The target was the Vibrio UPF0231 protein DLR70_12980, or possibly one domain of it: MEFEFIKNTLLGEYAVRCNMEHQIVGRWLQEEIGQDLDKLNQVLVLIDKAEQSPAQEFLWTGREISLLVQGDEITVQDNALAYESEHELETDFALYDSESIAACGREDFVALLTQWQSFIQNQGRL

The starting binder was a nanobody of 122 residues: EVQLVESGGGVVQPGGSLRLSCAASGFTLGDYFVYWYRQAAGIERELIASISLPRIIKYVDSVKGRFTISRDNSENTMYLQMNSLRAEDTGLYYCAAQKSGTIVIINNPDYWGQGTLVTVSS

Co-folded model of the target and the binder:
């Protein structure tokens, strides 16, 4: 997973861009967490609990985008997505799915969150 | 008082269909995660279908494409439409509800129904 953090100095807004397969992850971080570091810490705590209890599945509910966390896997999913039983098979489907759903590993997701936290905290110095 | 009451179970032939209903009282079902579980003889109760807010729907692989979970908030009732039934689907079917929240452990219901028996046999 590749990502870039951007501060819009005119609007005082922070943005996140992720690679094509993880676009919804960037949207989630930007729109559901933003600068709310208490929420970010709640998610980090939940991810740690999920690693320690791999049989349990945890849900973090956002306004429009939610997380499903089990073991070492985080699924980021648009709340409007109605998932059918039909399986994967197509490259076009994978690209479309990344705008509505994406999965990533615990280590990559934790790295994203901790770097976002540092980015937010360091921007307040200047 | 909170209560969940299942209905619609019965005996059906292989390949047949049943629709289970679960009526909720004492709370607004739309504010809850809703589940269907089943329990075959001698086996632990297993989650087979769920709706969580905001409308995330999941099924266990053995029922995907055959079963459909739904709810009708105006009737305060959840449903399980079961199609293409197999002998392996025989068991007690329970509805369950879990209070929603920002952070929850899924598959941890607060309320359970009494169970309705589904028998799939020739």
């Amino acid at each position: 997973m590749e990502f870039e953090f951007i501060k819009n100095t005119l609007l005082g807004e922070y943005a996140v861009r992720c690679n094509m397969e993880h676009q919804i992850v960037g949207r989630w971080l930007q729109e559901e967490i933003g600068q709310d570091l208490d929420k970010l810490n709640q998610v980090l705590v939940l991810i740690d609990k999920a690693e320690q209890s791999p049989a349990q599945e945890f849900l973090w509910t956002g306004r429009e985008i939610s997380l499903l966390v089990q073991g070492d896997e985080i699924t980021v999913q648009d709340n409007a997505l109605a998932y059918e039983s039909e399986h994967e098979l197509e490259t076009d489907f994978a690209l479309y799915d990344s705008e509505s759903i994406a999965a990533c590993g615990r280590e990559d997701f934790v790295a994203l969150l901790t770097q976002w936290q540092s980015f937010i905290q360091n921007q307040g110095r200047l | 008082e909170v209560q969940l009451v299942e209905s619609g179970g019965g005996v059906v032939q292989p390949g047949g269909s049943l629709r289970l209903s679960c009526a909720a009282s004492g709370f607004t079902l739309g504010d809850y995660f809703v589940y269907w579980y089943r329990q075959a003889a001698g086996i632990e109760r297993e989650l087979i279908a769920s709706i969580s807010l905001p409308r995330i729907i999941k099924y266990v692989d053995s029922v995907k494409g055959r079963f459909t979970i739904s709810r009708d908030n105006s009737e305060n009732t959840m449903y399980l439409q079961m199609n293409s039934l197999r002998a392996e689907d025989t068991g007690l079917y329970y509805c369950a509800a879990q209070k929603s929240g920002t952070i929850v452990i899924i598959n941890n219901p607060d309320y359970w129904g009494q169970g309705t028996l589904v028998t799939v046999s020739s």

At the site, the binder's CDR3 ran alongside a target strand, hydrogen bonding to the backbone of target E57, L59 and T61. Binder F33, in CDR1, rested on target L59, while CDR2 reached target E57, L68 and N79. Numbering here is sequential along each chain, with no antibody scheme. Every structure and binding effect was computed, and none was measured.

The first candidate was P54S+V104S. Binder P54 lay against target N79, and binder V104 shared a backbone hydrogen bond with target L59. The pair was predicted to weaken affinity greatly, and no reliable pose emerged. Losing proline's rigidity or valine's preference for strands could each have mattered. The starting design remained the parent sequence, the best so far.

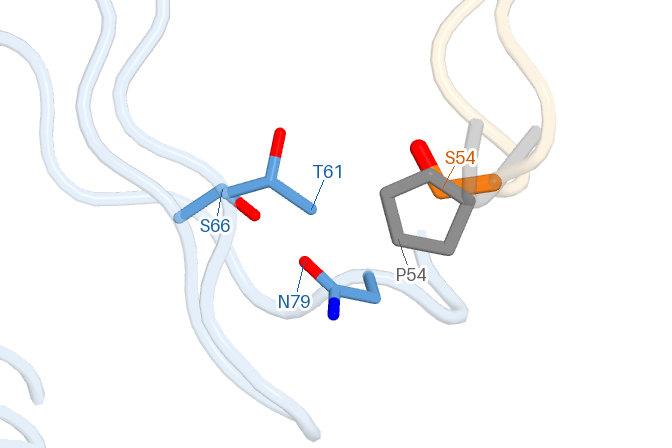
P54S is laid onto the earlier pose near target T61, S66 and N79, with the old side chain gray, the new one orange and target residues blue. The close-ups each come from a single predicted structure, whose polar contacts are dashed; a bond that most other predictions lack is treated as absent in the text.

Next came I56L, in CDR2, where the isoleucine only grazed target L59, S66, L68 and Q77. Assessed against the target, it showed a predicted gain in affinity. The pose shifted and leucine settled against L68, perhaps because branching farther from the backbone suited that surface. I56L joined the parent sequence.

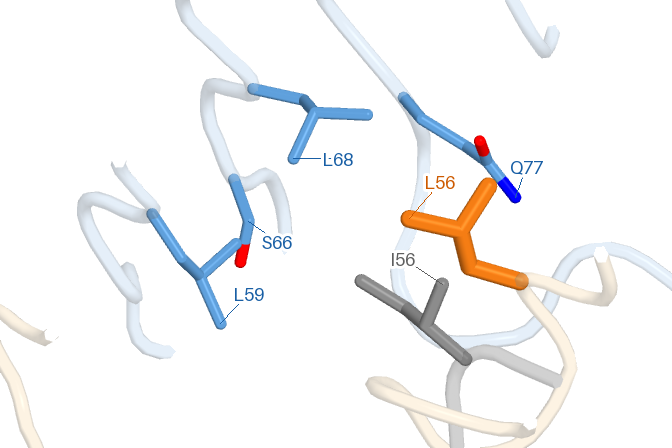
I56L is shown with target L59, S66, L68 and Q77.

G101P replaced a CDR3 glycine whose backbone hydrogen bonded to target T61. Per the model, it probably lowered affinity, and it was dropped. The binder moved, and proline only brushed T61. Its restricted backbone and lack of an amide hydrogen may have cost the bond.

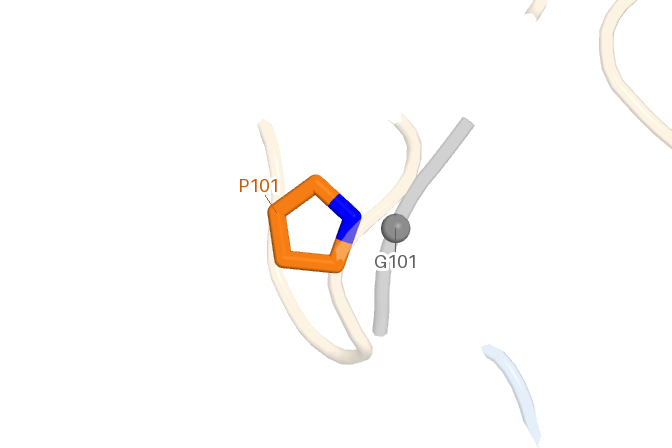
G101P is shown with no target residue near enough to draw.

P54Q exchanged the proline resting on target N79 for glutamine. Its computed affinity came out far behind that of the parent sequence. The binder could not be placed with confidence, suggesting that a flexible polar residue could not shape CDR2 as the ring had.

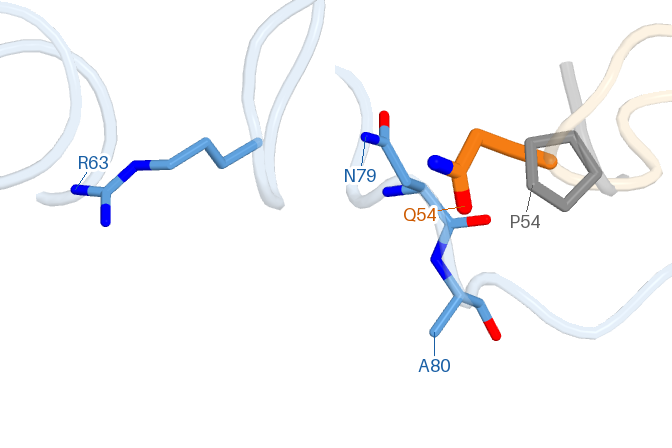
P54Q is laid onto the earlier pose near target R63, N79 and A80.

I106Y enlarged a CDR3 residue that touched target E57 and L59 and bonded to the E57 backbone. In this binder, it had little effect on predicted binding and was not kept. Tyrosine preserved those contacts in a shifted pose, while binder L56 reached target Y83 and binder T102 reached target W60. The position apparently tolerated bulk without rewarding it.

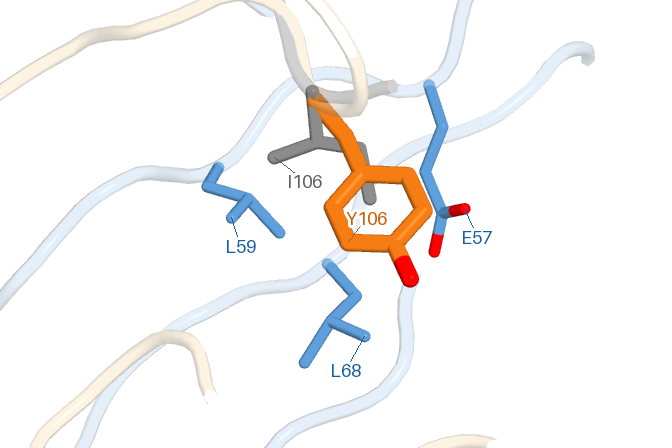
I106Y appears beside target E57, L59 and L68.

L53S shortened a CDR2 leucine in light contact with target L59, T61 and N79. The modelled effect was binding neither stronger nor weaker, so leucine stayed. The pose adjusted and serine hydrogen bonded to T61, possibly an even trade for the lost nonpolar surface.

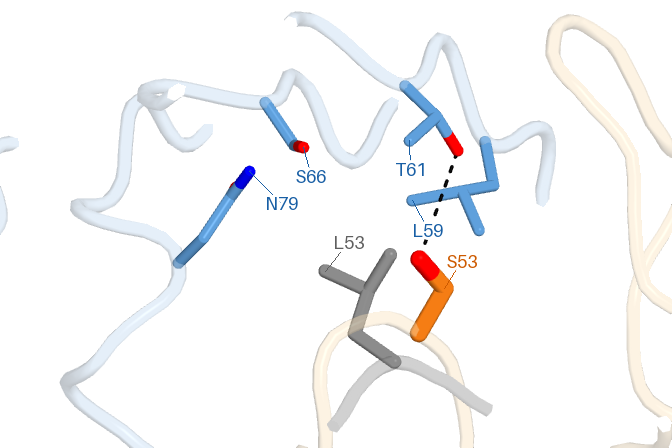
L53S is shown among target L59, T61, S66 and N79.

F33P+L56K changed two hydrophobic binder residues, which leaned on target L59 and L68 respectively. The pair was predicted to weaken affinity and was set aside. Proline hardly reached L59, while lysine lay against target L68 and T75. In the altered pose, binder T102 met target W60 and the backbone of binder I106 bonded to target Q56. Losing the aromatic ring or placing a charge beside L68 could have outweighed those additions.

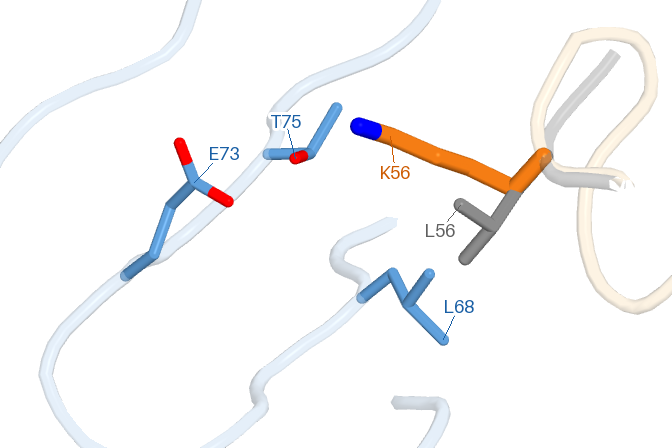
L56K appears near target L68, E73 and T75, with the old binder laid onto the new pose.

L56D put aspartate in place of the leucine against target L68. This candidate showed a large loss in computed affinity and had no dependable pose. A short, charged side chain was probably a poor partner for L68, especially with the target's acidic E57 nearby.

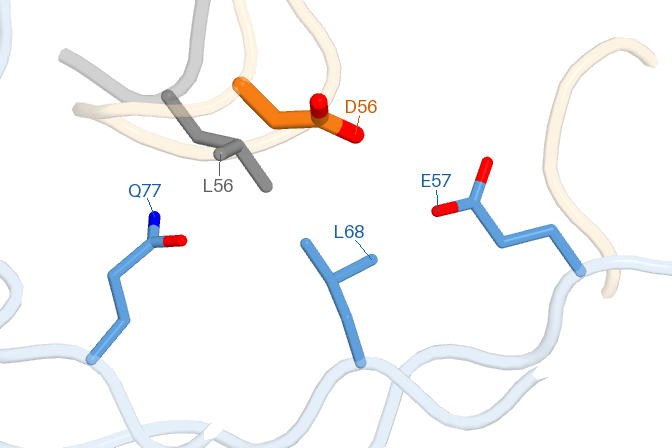
L56D is shown with target E57, L68 and Q77.

P54N tried asparagine at the proline beside target N79. Per the model, it probably lowered affinity sharply, and no convincing pose was found. Two amides of different length had now fared alike, as had the pair containing serine, pointing to a need for proline's shape or nonpolar ring.

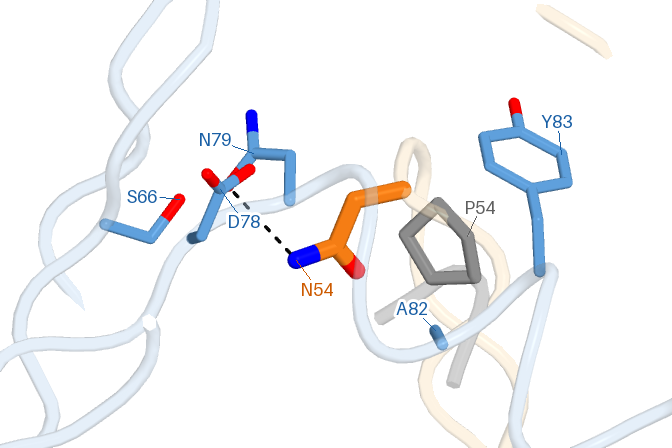
P54N appears with target S66, D78, N79, A82 and Y83.

I103Y altered the CDR3 isoleucine nestled against target Q42 and W60. Its predicted affinity fell far behind that of the parent sequence, with no trustworthy pose. Tyrosine may have been too large or too polar for this space between the target's helix and strand.

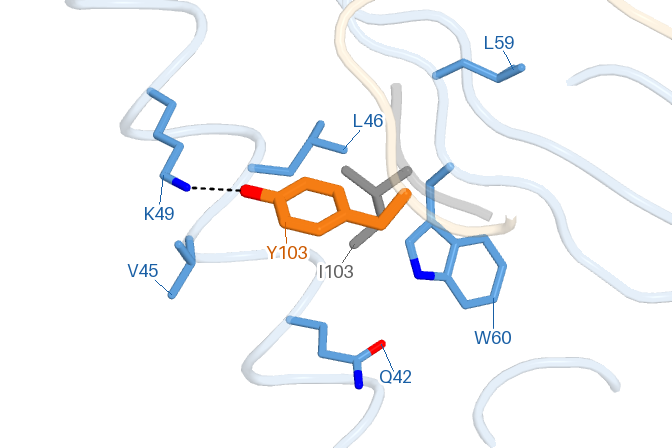
I103Y is shown among target Q42, V45, L46, K49, L59 and W60.

K58R changed the CDR2 lysine that formed a salt bridge with target E57. Once introduced, it improved predicted binding. The bridge persisted as the pose shifted, and arginine's broad guanidinium group may have offered the carboxylate better hydrogen-bond geometry. K58R was carried forward with I56L.

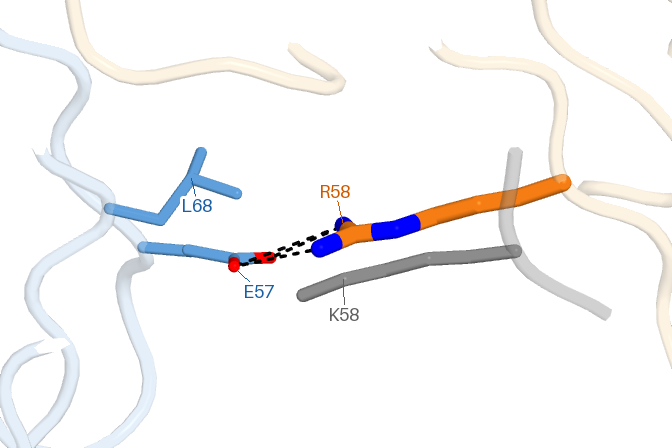
K58R appears beside target E57 and L68.

F33Y+V104R changed two binder residues resting on target L59, the valine also bonding to its backbone. Binding was expected to be about as strong as before, and neither mutation was kept. Tyrosine still covered L59, while arginine retained the backbone bond but lost the packing. The similar ring and intact backbone pairing may have sufficed.

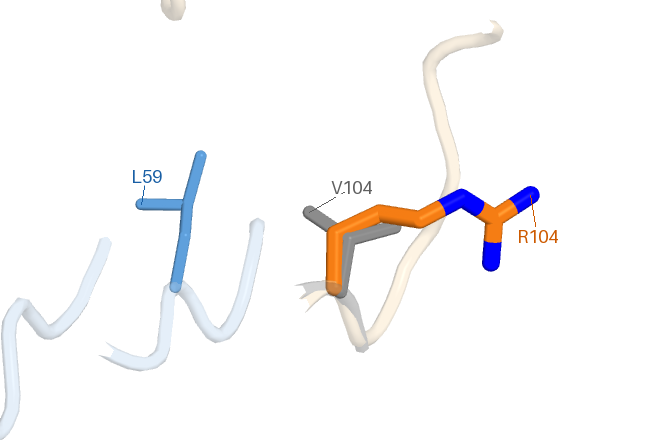
V104R, from F33Y+V104R, is shown with target L59.

V104R was then tried alone, replacing that same valine on target L59. It weakened predicted affinity, leaving the parent sequence unchanged. The backbone bond survived and binder T102 gained contact with target W60, but the lost L59 packing probably mattered more. By comparison, F33Y seemed to have offset this cost.

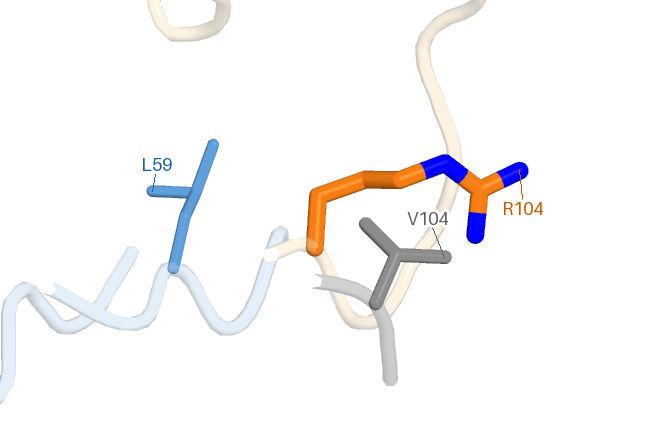
V104R alone is shown with target L59.

S52V+V104R paired that replacement of the valine on target L59 with a mutation at binder S52, which had no lasting target contact. This candidate showed a gain in computed affinity. V52 lightly touched L59, R104 kept the backbone bond, and binder R55 and T102 picked up target A80 and W60 respectively. Since V104R alone had hurt, the benefit appeared to depend on S52V, perhaps through a better seating of CDR2. Both mutations entered the parent sequence.

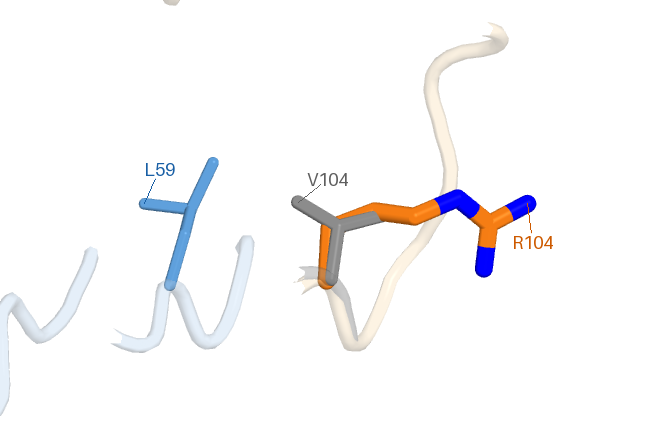
V104R, from S52V+V104R, is shown with target L59.

R58F replaced the arginine that bridged to target E57 and lay against target S85. Per the model, it probably lowered affinity severely, and the binder found no reliable placement. Phenylalanine could not supply the positive charge that lysine and arginine shared, which likely explained the loss.

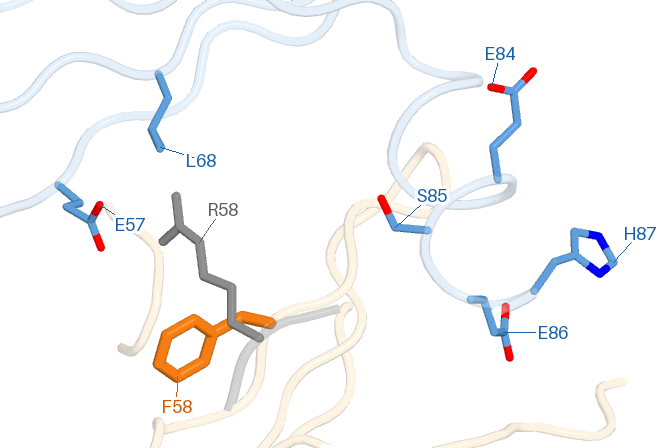
R58F appears with target E57, L68, E84, S85, E86 and H87.

R58K+K99E returned that arginine, on target E57 and S85, to lysine and reversed the charge of binder K99, which had no stable target partner. Predicted affinity came out far behind that of the parent sequence. K58 kept the salt bridge but not the S85 contact, and E99 remained unengaged, so the contacts did not explain so large a drop. Added negative charge near an acidic target might have contributed, but the two mutations were not separated here.

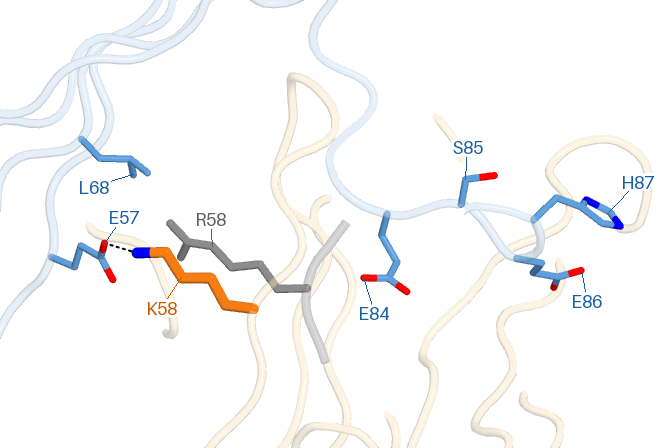
R58K appears with target E57, L68, E84, S85, E86 and H87.

The best design overall carried S52V+I56L+K58R+V104R, had a confidently modelled interface and was predicted to bind far better than the start: EVQLVESGGGVVQPGGSLRLSCAASGFTLGDYFVYWYRQAAGIERELIASIVLPRLIRYVDSVKGRFTISRDNSENTMYLQMNSLRAEDTGLYYCAAQKSGTIRIINNPDYWGQGTLVTVSS

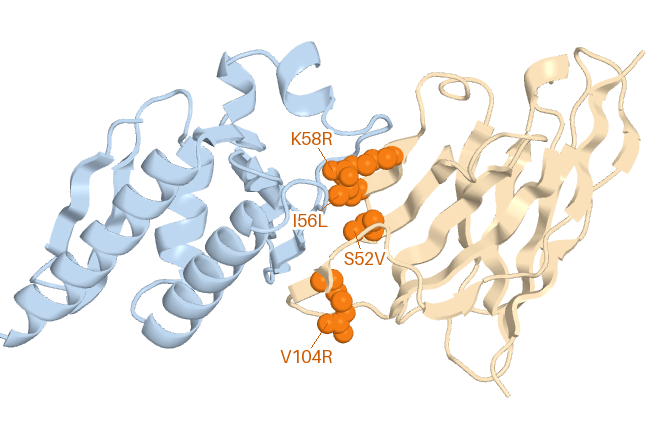
The whole final complex shows the target in pale blue, the binder in pale orange and side chains that differ from the start as orange spheres.

Taken together, the predictions favored a binder whose T102, R104 and I106 paired backbone to backbone with target T61, L59 and E57. Along that stretch they preferred glycine at 101 and isoleucine at 103, against target Q42, L46 and W60. Binder I105, never varied, covered target Q56 and F58. Position 106 accepted tyrosine, while arginine at 104 came out ahead only alongside valine at 52.

Elsewhere in the binder, they favored an aromatic ring at 33 over target L59, proline at 54, leucine at 56 against target L68 and Y83, and a positive charge at 58, preferably arginine, for target E57. They argued against polar replacements at 54, aspartate at 56, phenylalanine at 58, proline at 101 and tyrosine at 103, and, less certainly, against proline at 33 and glutamate at 99.